Nanobody variants against a MIP18 family-like domain-containing protein

The target is a MIP18 family-like domain-containing protein: MTEERKIEQLGEKIVEVLKTIYDPEIPVDIYELGLVYDVFVNEDFDVKILMTLTSPNCPVAESLPMEVKEKVQSIDEVHETIVELTFDPPWNQDMMSEVAKLELGFL

The starting nanobody, numbered sequentially rather than by an antibody scheme: QLQLQESGPGLVKPSETLSLTCTVSGGSIYSILAYWGWIRQPPGKGLEWIGHIDYSGRADYNPSLENRVTISVDTSKNQFSLKLSSVTAADTAVYYCARKNKNKEDSLSFAYRGQGTLVTVSS

Predicted structure:
């Protein structure tokens, strides 16, 4: 199995884990909600996650990124997990997937 | 902030190959959540999806163009490119490079888009 294929398979596992993590106020996982801006995986299986919150003043500004780090780090293949919080660009509702918009009644 | 910029010739002769490059800055083309794509808008018409590619080189193309189109990624330069062969006047359009997040299903739902570059096919 090539290193690129191994990274792809790990990327799929990471997405499935992110789908288990929910915003405390919105009943949609953070992946479908569009809070995860990027995921990067290198050949050493170090993972970097770039994410945001629905607002800069969100009371879960510390706990949600920590939950993400802990759950992604728990994947057996992952060597190291870094979660970076950014508000550039600010999140908006158009970042949600079509599935999330449908579940929340926006479609 | 992620920015995309198109570059390439604005004038291409009929039957030749249209070649454009998109430079990605303020972010990495290595994102596993991204499709890197090309769309175009002919004068007076709506947007047309050309295709997209992910960082691993897997590409998907508009069936109406797939015999003439190649999209490539160059991770070392943080760039991706478009080649459209055997062009005619019908290929005259504003060409945009763009990023689509994989959680979006619509082929035109691009989160980030370049400014666009006009490519004219003329003798």
């Amino acid at each position: 199995m090539t290193e690129e294929r191994k990274i792809e398979q790990l990327g799929e596992k990471i997405v499935e884990v992110l789908k288990t993590i929910y915003d405390p106020e919105i009943p949609v996982d953070i992946y479908e909600l569009g809070l995860v801006y990027d995921v990067f995986v290198n050949e050493d299986f170090d993972v970097k996650i770039l994410m945001t919150l629905t607002s800069p003043n969100c009371p879960v500004a510390e706990s949600l990124p920590m939950e993400v780090k802990e759950k992604v780090q728990s994947i057996d293949e992952v060597h190291e997990t870094i979660v970076e919080l950014t508000f550039d660009p600010p999140w908006n509702q158009d970042m949600m997937s079509e599935v999330a918009k449908l579940e929340l009644g926006f479609l | 902030q992620l920015q995309l910029q198109e570059s390439g010739p604005g004038l291409v002769k009929p039957s030749e190959t249209l070649s454009l490059t998109c430079t990605v800055s303020g972010g990495s083309i290595y994102s596993i959540l991204a499709y890197w794509g090309w769309i175009r808008q002919p004068p007076g018409k709506g947007l047309e999806w050309i295709g997209h590619i992910d960082y691993s080189g897997r590409a998907d193309y508009n069936p109406s163009l797939e015999n003439r189109v190649t999209i490539s990624v160059d991770t070392s330069k943080n760039q991706f490119s478009l080649k459209l062969s055997s062009v005619t006047a019908a290929d005259t359009a504003v060409y945009y490079c763009a990023r689509k997040n994989k959680n979006k299903e619509d082929s035109l739902s691009f989160a980030y888009r370049g400014q666009g570059t006009l490519v004219t096919v003329s003798s």

All structures and binding outcomes here are computed, not measured.

1. What happens when K104I replaces a lysine in the binder's CDR3 with isoleucine? Predicted binding is weaker, so the starting design remains the parent, the design that receives further edits. K104 hydrogen-bonds to the backbone of target D94 and M96, despite lying near the positive target K101. The variant cannot be placed reliably, but losing those bonds plausibly costs more than relieving the repulsion gains.

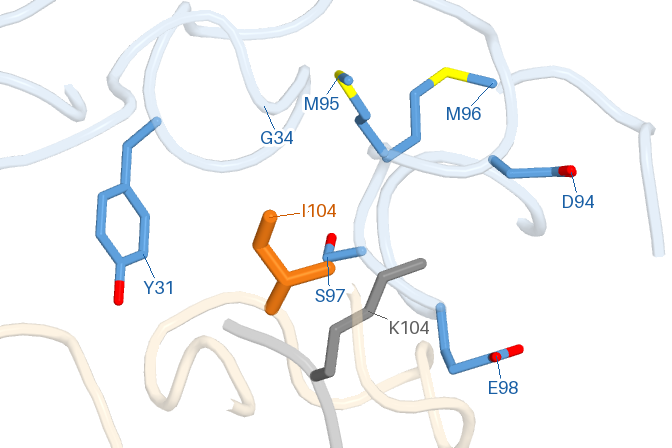
K104I laid onto the parent's pose near target D94, M96 and E98, with the old side chain gray, the new one orange and target residues blue. Only one of the repeated predictions is pictured each time, with dashes for its possible hydrogen bonds; the text counts only contacts that most of the models share.

2. How does the binder fare with S28D in CDR1 and N103F in CDR3? It comes out far behind in the prediction, and both edits are dropped. In the parent, S28 rests against target F40, while N103 touches target Y31 and S97 and hydrogen-bonds to the Y31 backbone. Phenylalanine's side chain cannot make that bond, but the variant has no dependable pose, and neither edit can be blamed alone.

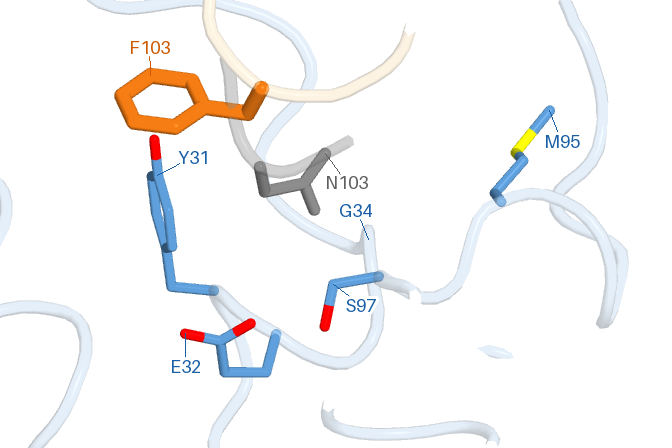
N103F beside target Y31, E32, M95 and S97.

3. Does trimming a CDR3 asparagine with N101A matter? Yes, the variant ranks lower and is set aside. N101 has no consistent target partner in the parent, and the alanine variant's placement is uncertain, so the contacts do not explain the loss.

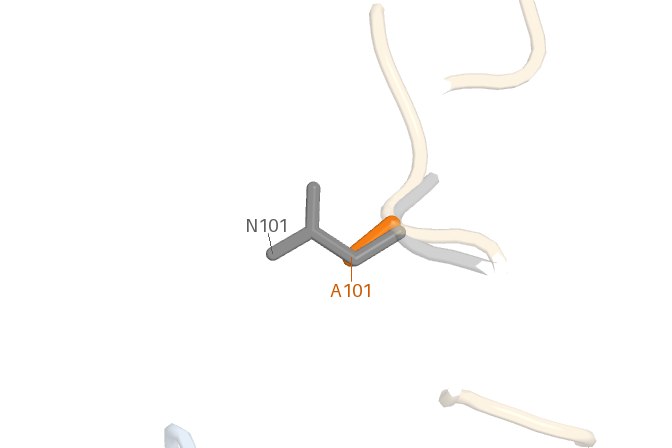
N101A, with no target residue close enough to draw.

4. What about E105T, further along CDR3? The modelled interface improves greatly, and this variant becomes the parent. E105 has no lasting contact, whereas the backbone of T105 hydrogen-bonds to target E98. Binder S31 also gains packing against target D38, and the binder's N103 backbone bonds to target Y31. Removing a negative charge probably lets the loop approach the acidic E98.

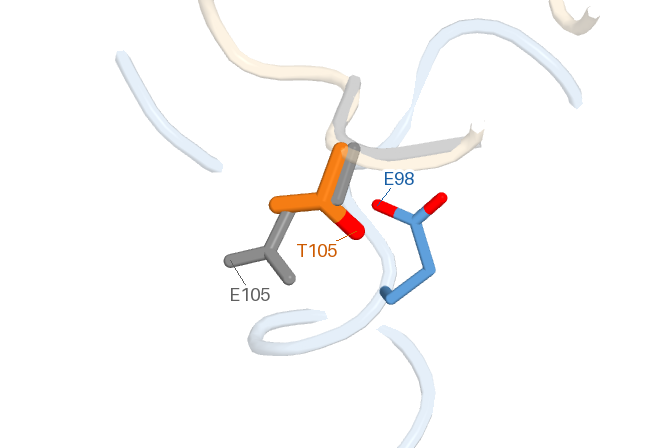
E105T beside target E98.

5. What if N101G removes that CDR3 side chain entirely? Predicted affinity decreases sharply, and the parent stays. Again there is no regular contact to lose and no trustworthy new pose to inspect. Since alanine also falls behind, asparagine may help shape the loop, with flexible glycine an especially poor substitute.

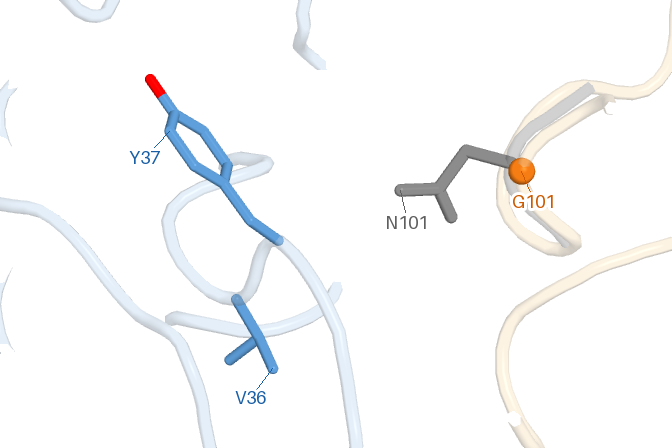
N101G near target V36 and Y37.

6. Where do L33I in CDR1 and N103Y in CDR3 leave the design? It ranks lower, and the pair is not kept. The binder shifts, with Y103 lying against target E12 and V15 instead of Y31 and S97, its backbone bonded to target K19. Binder residue 33 trades target V36 for Y31, and binder K104 exchanges its bonds to the target's D94 and M96 backbone for one to M95. This round alone cannot separate the edits.

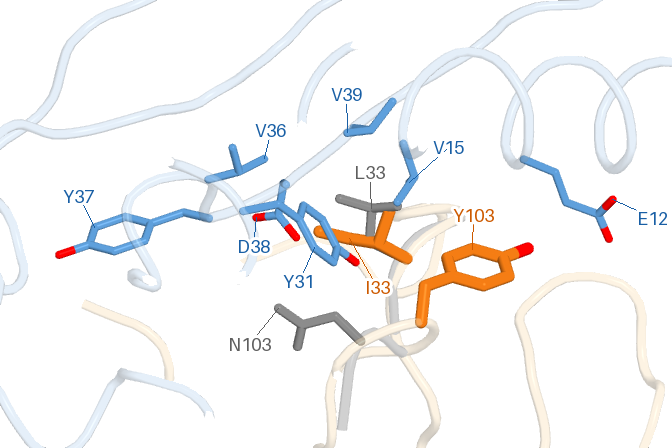
N103Y and L33I, with the old binder laid onto the new pose, near target E12, V15, Y31 and V39.

7. And L33I by itself? Predicted binding is stronger, and the edit joins E105T in the parent. Leucine touches target V36, D38 and V39; isoleucine keeps these and adds target Y31 and Y37. Binder S31 gains a bond to the target's V39 backbone, though the N103 backbone loses its bond to target Y31. Branching nearer the backbone seems to suit this largely hydrophobic patch, and the comparison points to N103Y as the previous round's liability.

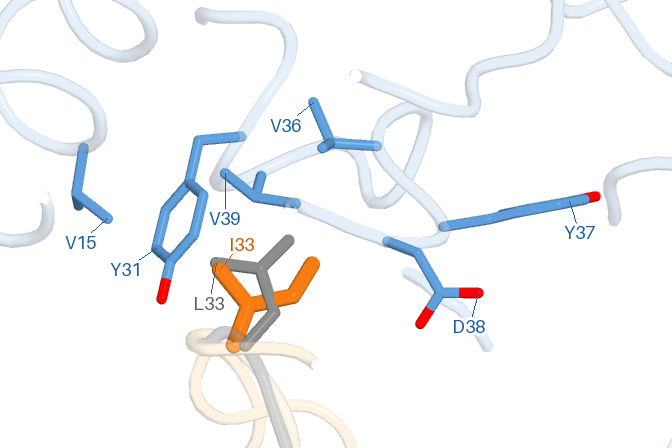
L33I among target Y31, V36, Y37, D38 and V39.

8. How does an aromatic ring do in the same place, with I33Y? The modelled interface deteriorates badly, so isoleucine stays. Tyrosine touches the same residues and adds a hydrogen bond to the target's V36 backbone, but binder S31 loses its packing with target D38, as does binder N103 with target S97. The bulky ring may unsettle its neighbours, and an added bond does not guarantee a gain.

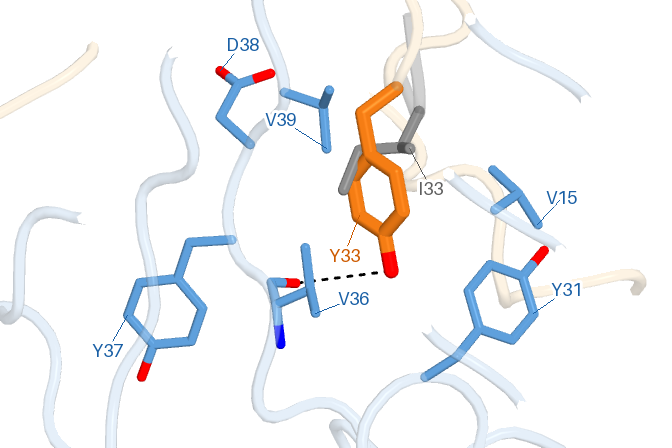
I33Y among target Y31, V36, Y37, D38 and V39.

9. What comes of pairing Y30N in CDR1 with N103H in CDR3? Predicted affinity decreases, leaving the parent unchanged. Binder Y30 only grazes target V39, F40 and V41, while N30 settles against F40. H103 leaves the site around target Y31 and S97 for V15 and K19, and binder K104 loses its bonds to target D94 and M96. That CDR3 displacement may be the cost, though this round does not assign it to either edit.

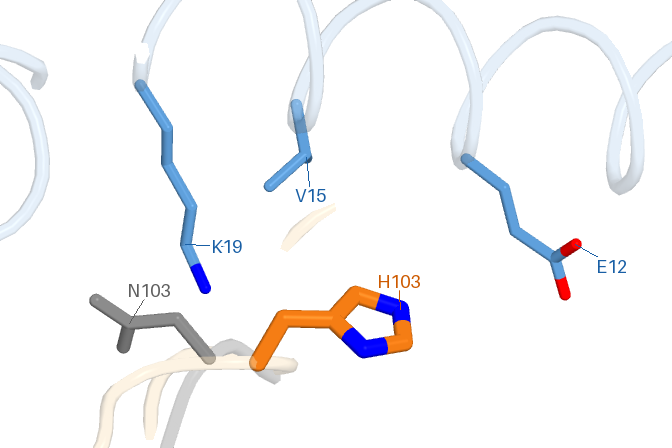
N103H, with the old binder laid onto the new pose, near target E12, V15 and K19.

10. Suppose S31H in CDR1 accompanies T105K in CDR3: what then? The variant ranks far lower and is discarded. In the parent, S31 hydrogen-bonds to target D38 and the V39 backbone, while T105 holds target E98 through both backbone and side chain. Lysine might seem a natural partner for glutamate, but no reliable pose emerges, and either larger residue could be responsible.

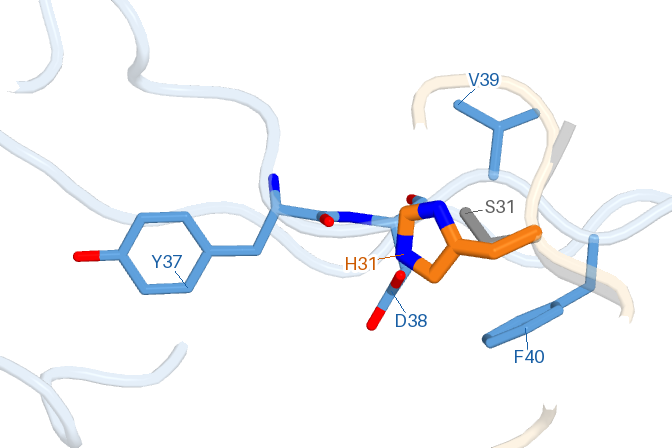
S31H laid onto the parent's pose near target Y37, D38, V39 and F40.

11. What do I33T in CDR1 and D106R in CDR3 do together? They come out behind in the prediction, and neither is retained. T33 bonds to the target's Y37 backbone but keeps only target V39 from isoleucine's broad packing. R106 preserves a backbone bond to target E98 and also leans against it. Lost hydrophobic contact is a likely cause, although the edits are not separated.

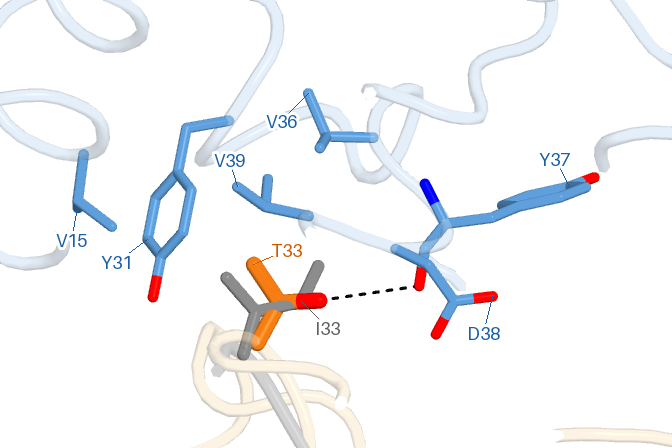
I33T near target Y31, V36, Y37 and V39.

12. What is the effect of S31F alone in CDR1? Predicted binding is much weaker, and serine stays. Phenylalanine removes the hydroxyl that bonds to target D38 and puts a large ring where serine nestles against D38 and F40. The variant's pose is unresolved, but this result, consistent with the histidine in round 10, suggests a site for a small polar residue.

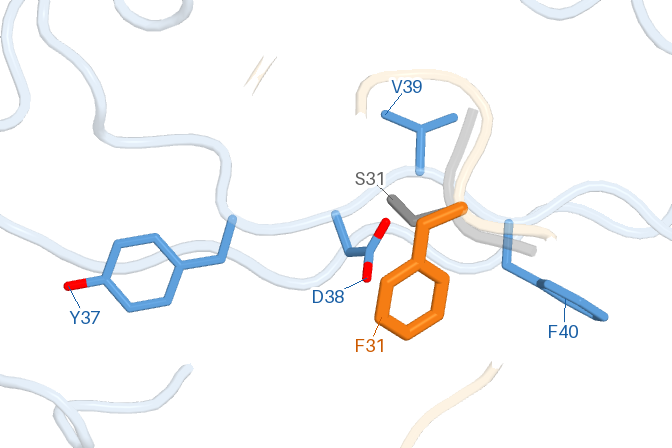
S31F beside target Y37, D38, V39 and F40.

13. How does N103H behave without a second edit? It ranks about level with the parent, which is kept. This time histidine stays by target Y31 and S97 and adds packing with E32 and G34. It retains the bond to the target's M95 backbone but not those to Y31 and E32, so gains and losses may cancel. The setback in round 9 therefore depends on Y30N being present too.

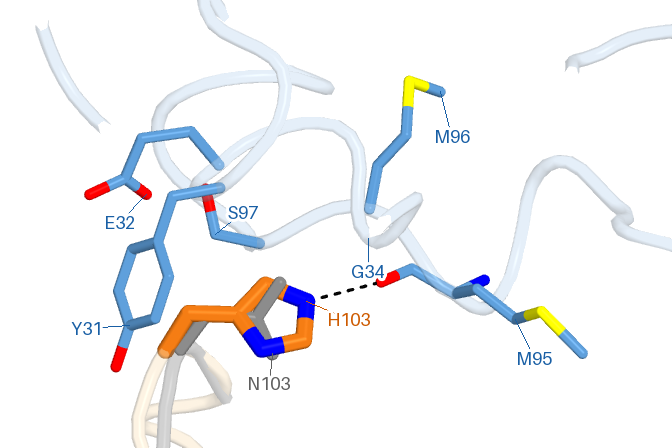
N103H among target Y31, E32, G34, M95 and S97.

14. Does R58L, which removes a positive charge from CDR2, change anything? Predicted affinity is about the same, and the parent keeps arginine. R58 forms a salt bridge with target E8, while leucine finds no stable partner. The bridge apparently contributes little, as often happens when water competes for charged groups.

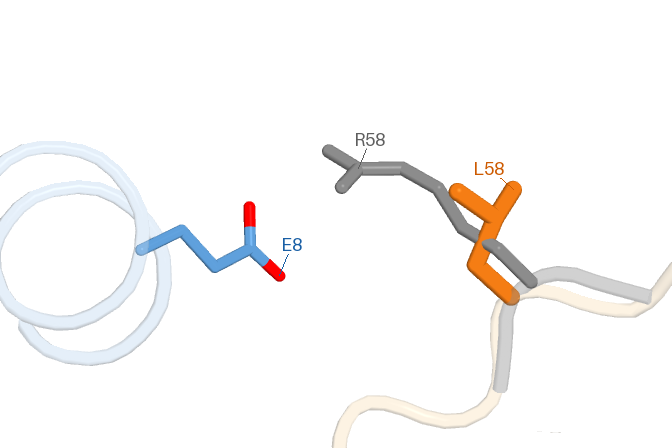
R58L near target E8.

15. What if Y30N is paired with N103Q instead? The design comes out ahead in the prediction, and both edits enter the parent. N30 only brushes target V39 and F40. Q103 keeps the packing with target Y31 and S97 and the bond to the M95 backbone, while binder N101 gains a bond to the target's V36 backbone. Comparison with round 9 favors glutamine over histidine alongside N30, perhaps for its flexible amide, but neither edit is isolated against the parent.

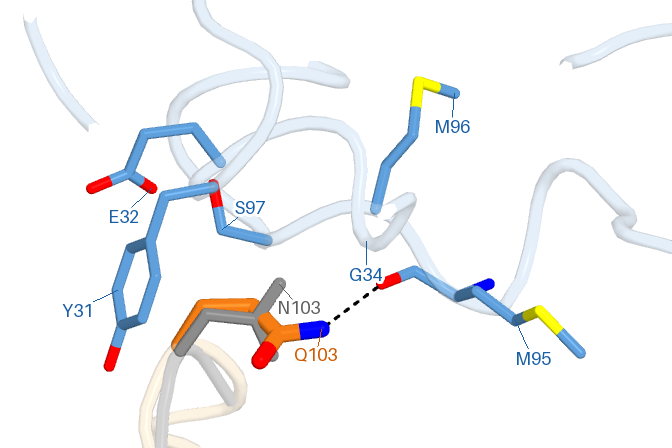
N103Q among target Y31, E32, M95 and S97.

16. How do S28F in CDR1 and Y55R in CDR2 affect this parent? Predicted binding is essentially unchanged, and the pair is left out. F28 touches target F40 as serine does, and R55 turns tyrosine's glancing contact into a salt bridge with target E8. Meanwhile binder S31 loses its packing with target D38 and F40 and its bond to V39, which may offset the new bridge.

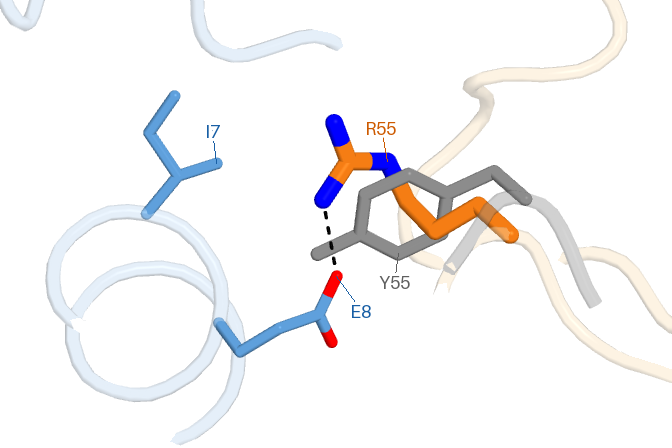
Y55R beside target I7 and E8.

17. What follows from Q103G in CDR3? The modelled interface deteriorates severely, so glutamine remains. Its contacts with target Y31, M95 and S97 disappear, and the glycine backbone bonds to target K19 instead. Binder N101 and K104 lose their bonds to target V36 and D94, respectively. A suitable side chain at 103 seems to keep the surrounding loop seated.

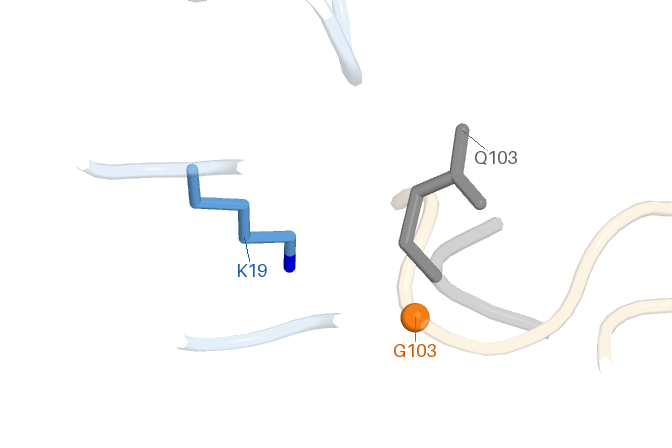
Q103G, with the old binder laid onto the new pose, near target K19.

18. Where does I33D in CDR1 rank when combined with D106R in CDR3? Far lower than the parent, which stands. I33 lies against target Y31, V36, D38 and V39, whereas D106 hardly reaches target E98. The variant has no well-defined placement and both edits may contribute, but a carboxylate in a hydrophobic patch beside the acidic D38 is the likelier problem.

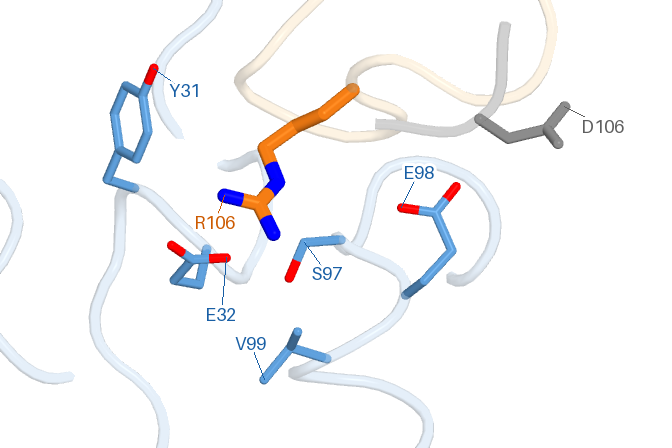
D106R laid onto the parent's pose near target E32, S97, E98 and V99.

19. And histidine at that CDR1 position, with I33H? Predicted affinity decreases steeply, and isoleucine is retained. Histidine touches target Y31, Y37 and D38 and bonds to the V36 backbone, but gives up packing with both valines, V36 and V39. Binder N101 also loses its bond to V36. As with tyrosine, a new hydrogen bond appears unable to replace a snug aliphatic fit.

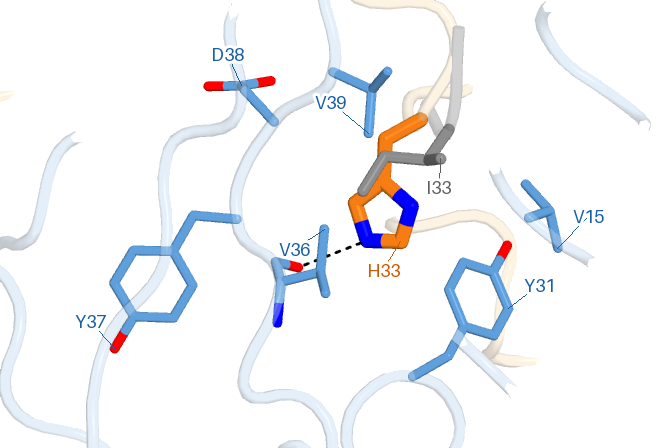
I33H among target Y31, V36, Y37, D38 and V39.

The best design overall is the one from round 15, which carries Y30N, L33I, N103Q and E105T and ranks far higher than the start in the prediction.

Its sequence is: QLQLQESGPGLVKPSETLSLTCTVSGGSINSIIAYWGWIRQPPGKGLEWIGHIDYSGRADYNPSLENRVTISVDTSKNQFSLKLSSVTAADTAVYYCARKNKQKTDSLSFAYRGQGTLVTVSS

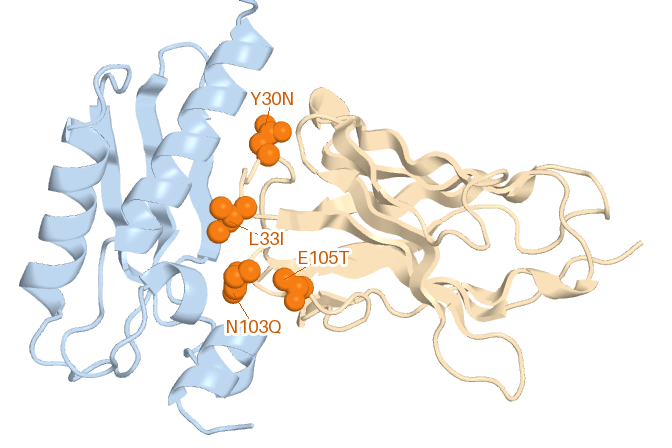
The whole final complex, with the target pale blue, the binder pale orange and the side chains changed by Y30N, L33I, N103Q and E105T as orange spheres.

What, then, does this target want from a binder? The predictions favor a close fit of CDR1 along the target's V36 to V41 stretch. Binder position 31 does best with a small polar serine that bonds to target D38. Binder I32 pairs backbone to backbone with target V39, and position 33 prefers a compact hydrophobic side chain, isoleucine above leucine. From CDR3, R99 forms a salt bridge with target D38, although neither R99 nor I32 is varied here.

Elsewhere in CDR3, the predictions favor polar side chains that reach the target's backbone: asparagine at 101 for target V36 and Y37, glutamine at 103 (alongside binder N30) for target M95, and lysine at 104 for target D94 and M96. Neutral threonine at 105 suits target E98. Salt bridges from CDR2 to target E8 appear to matter much less.

The predictions disfavor bulk at binder position 31, rings at 33, alanine or glycine at 101, glycine or tyrosine at 103, isoleucine at 104 and glutamate at 105. Small polar or acidic residues at 33 also look unfavorable, though that evidence comes only from paired edits.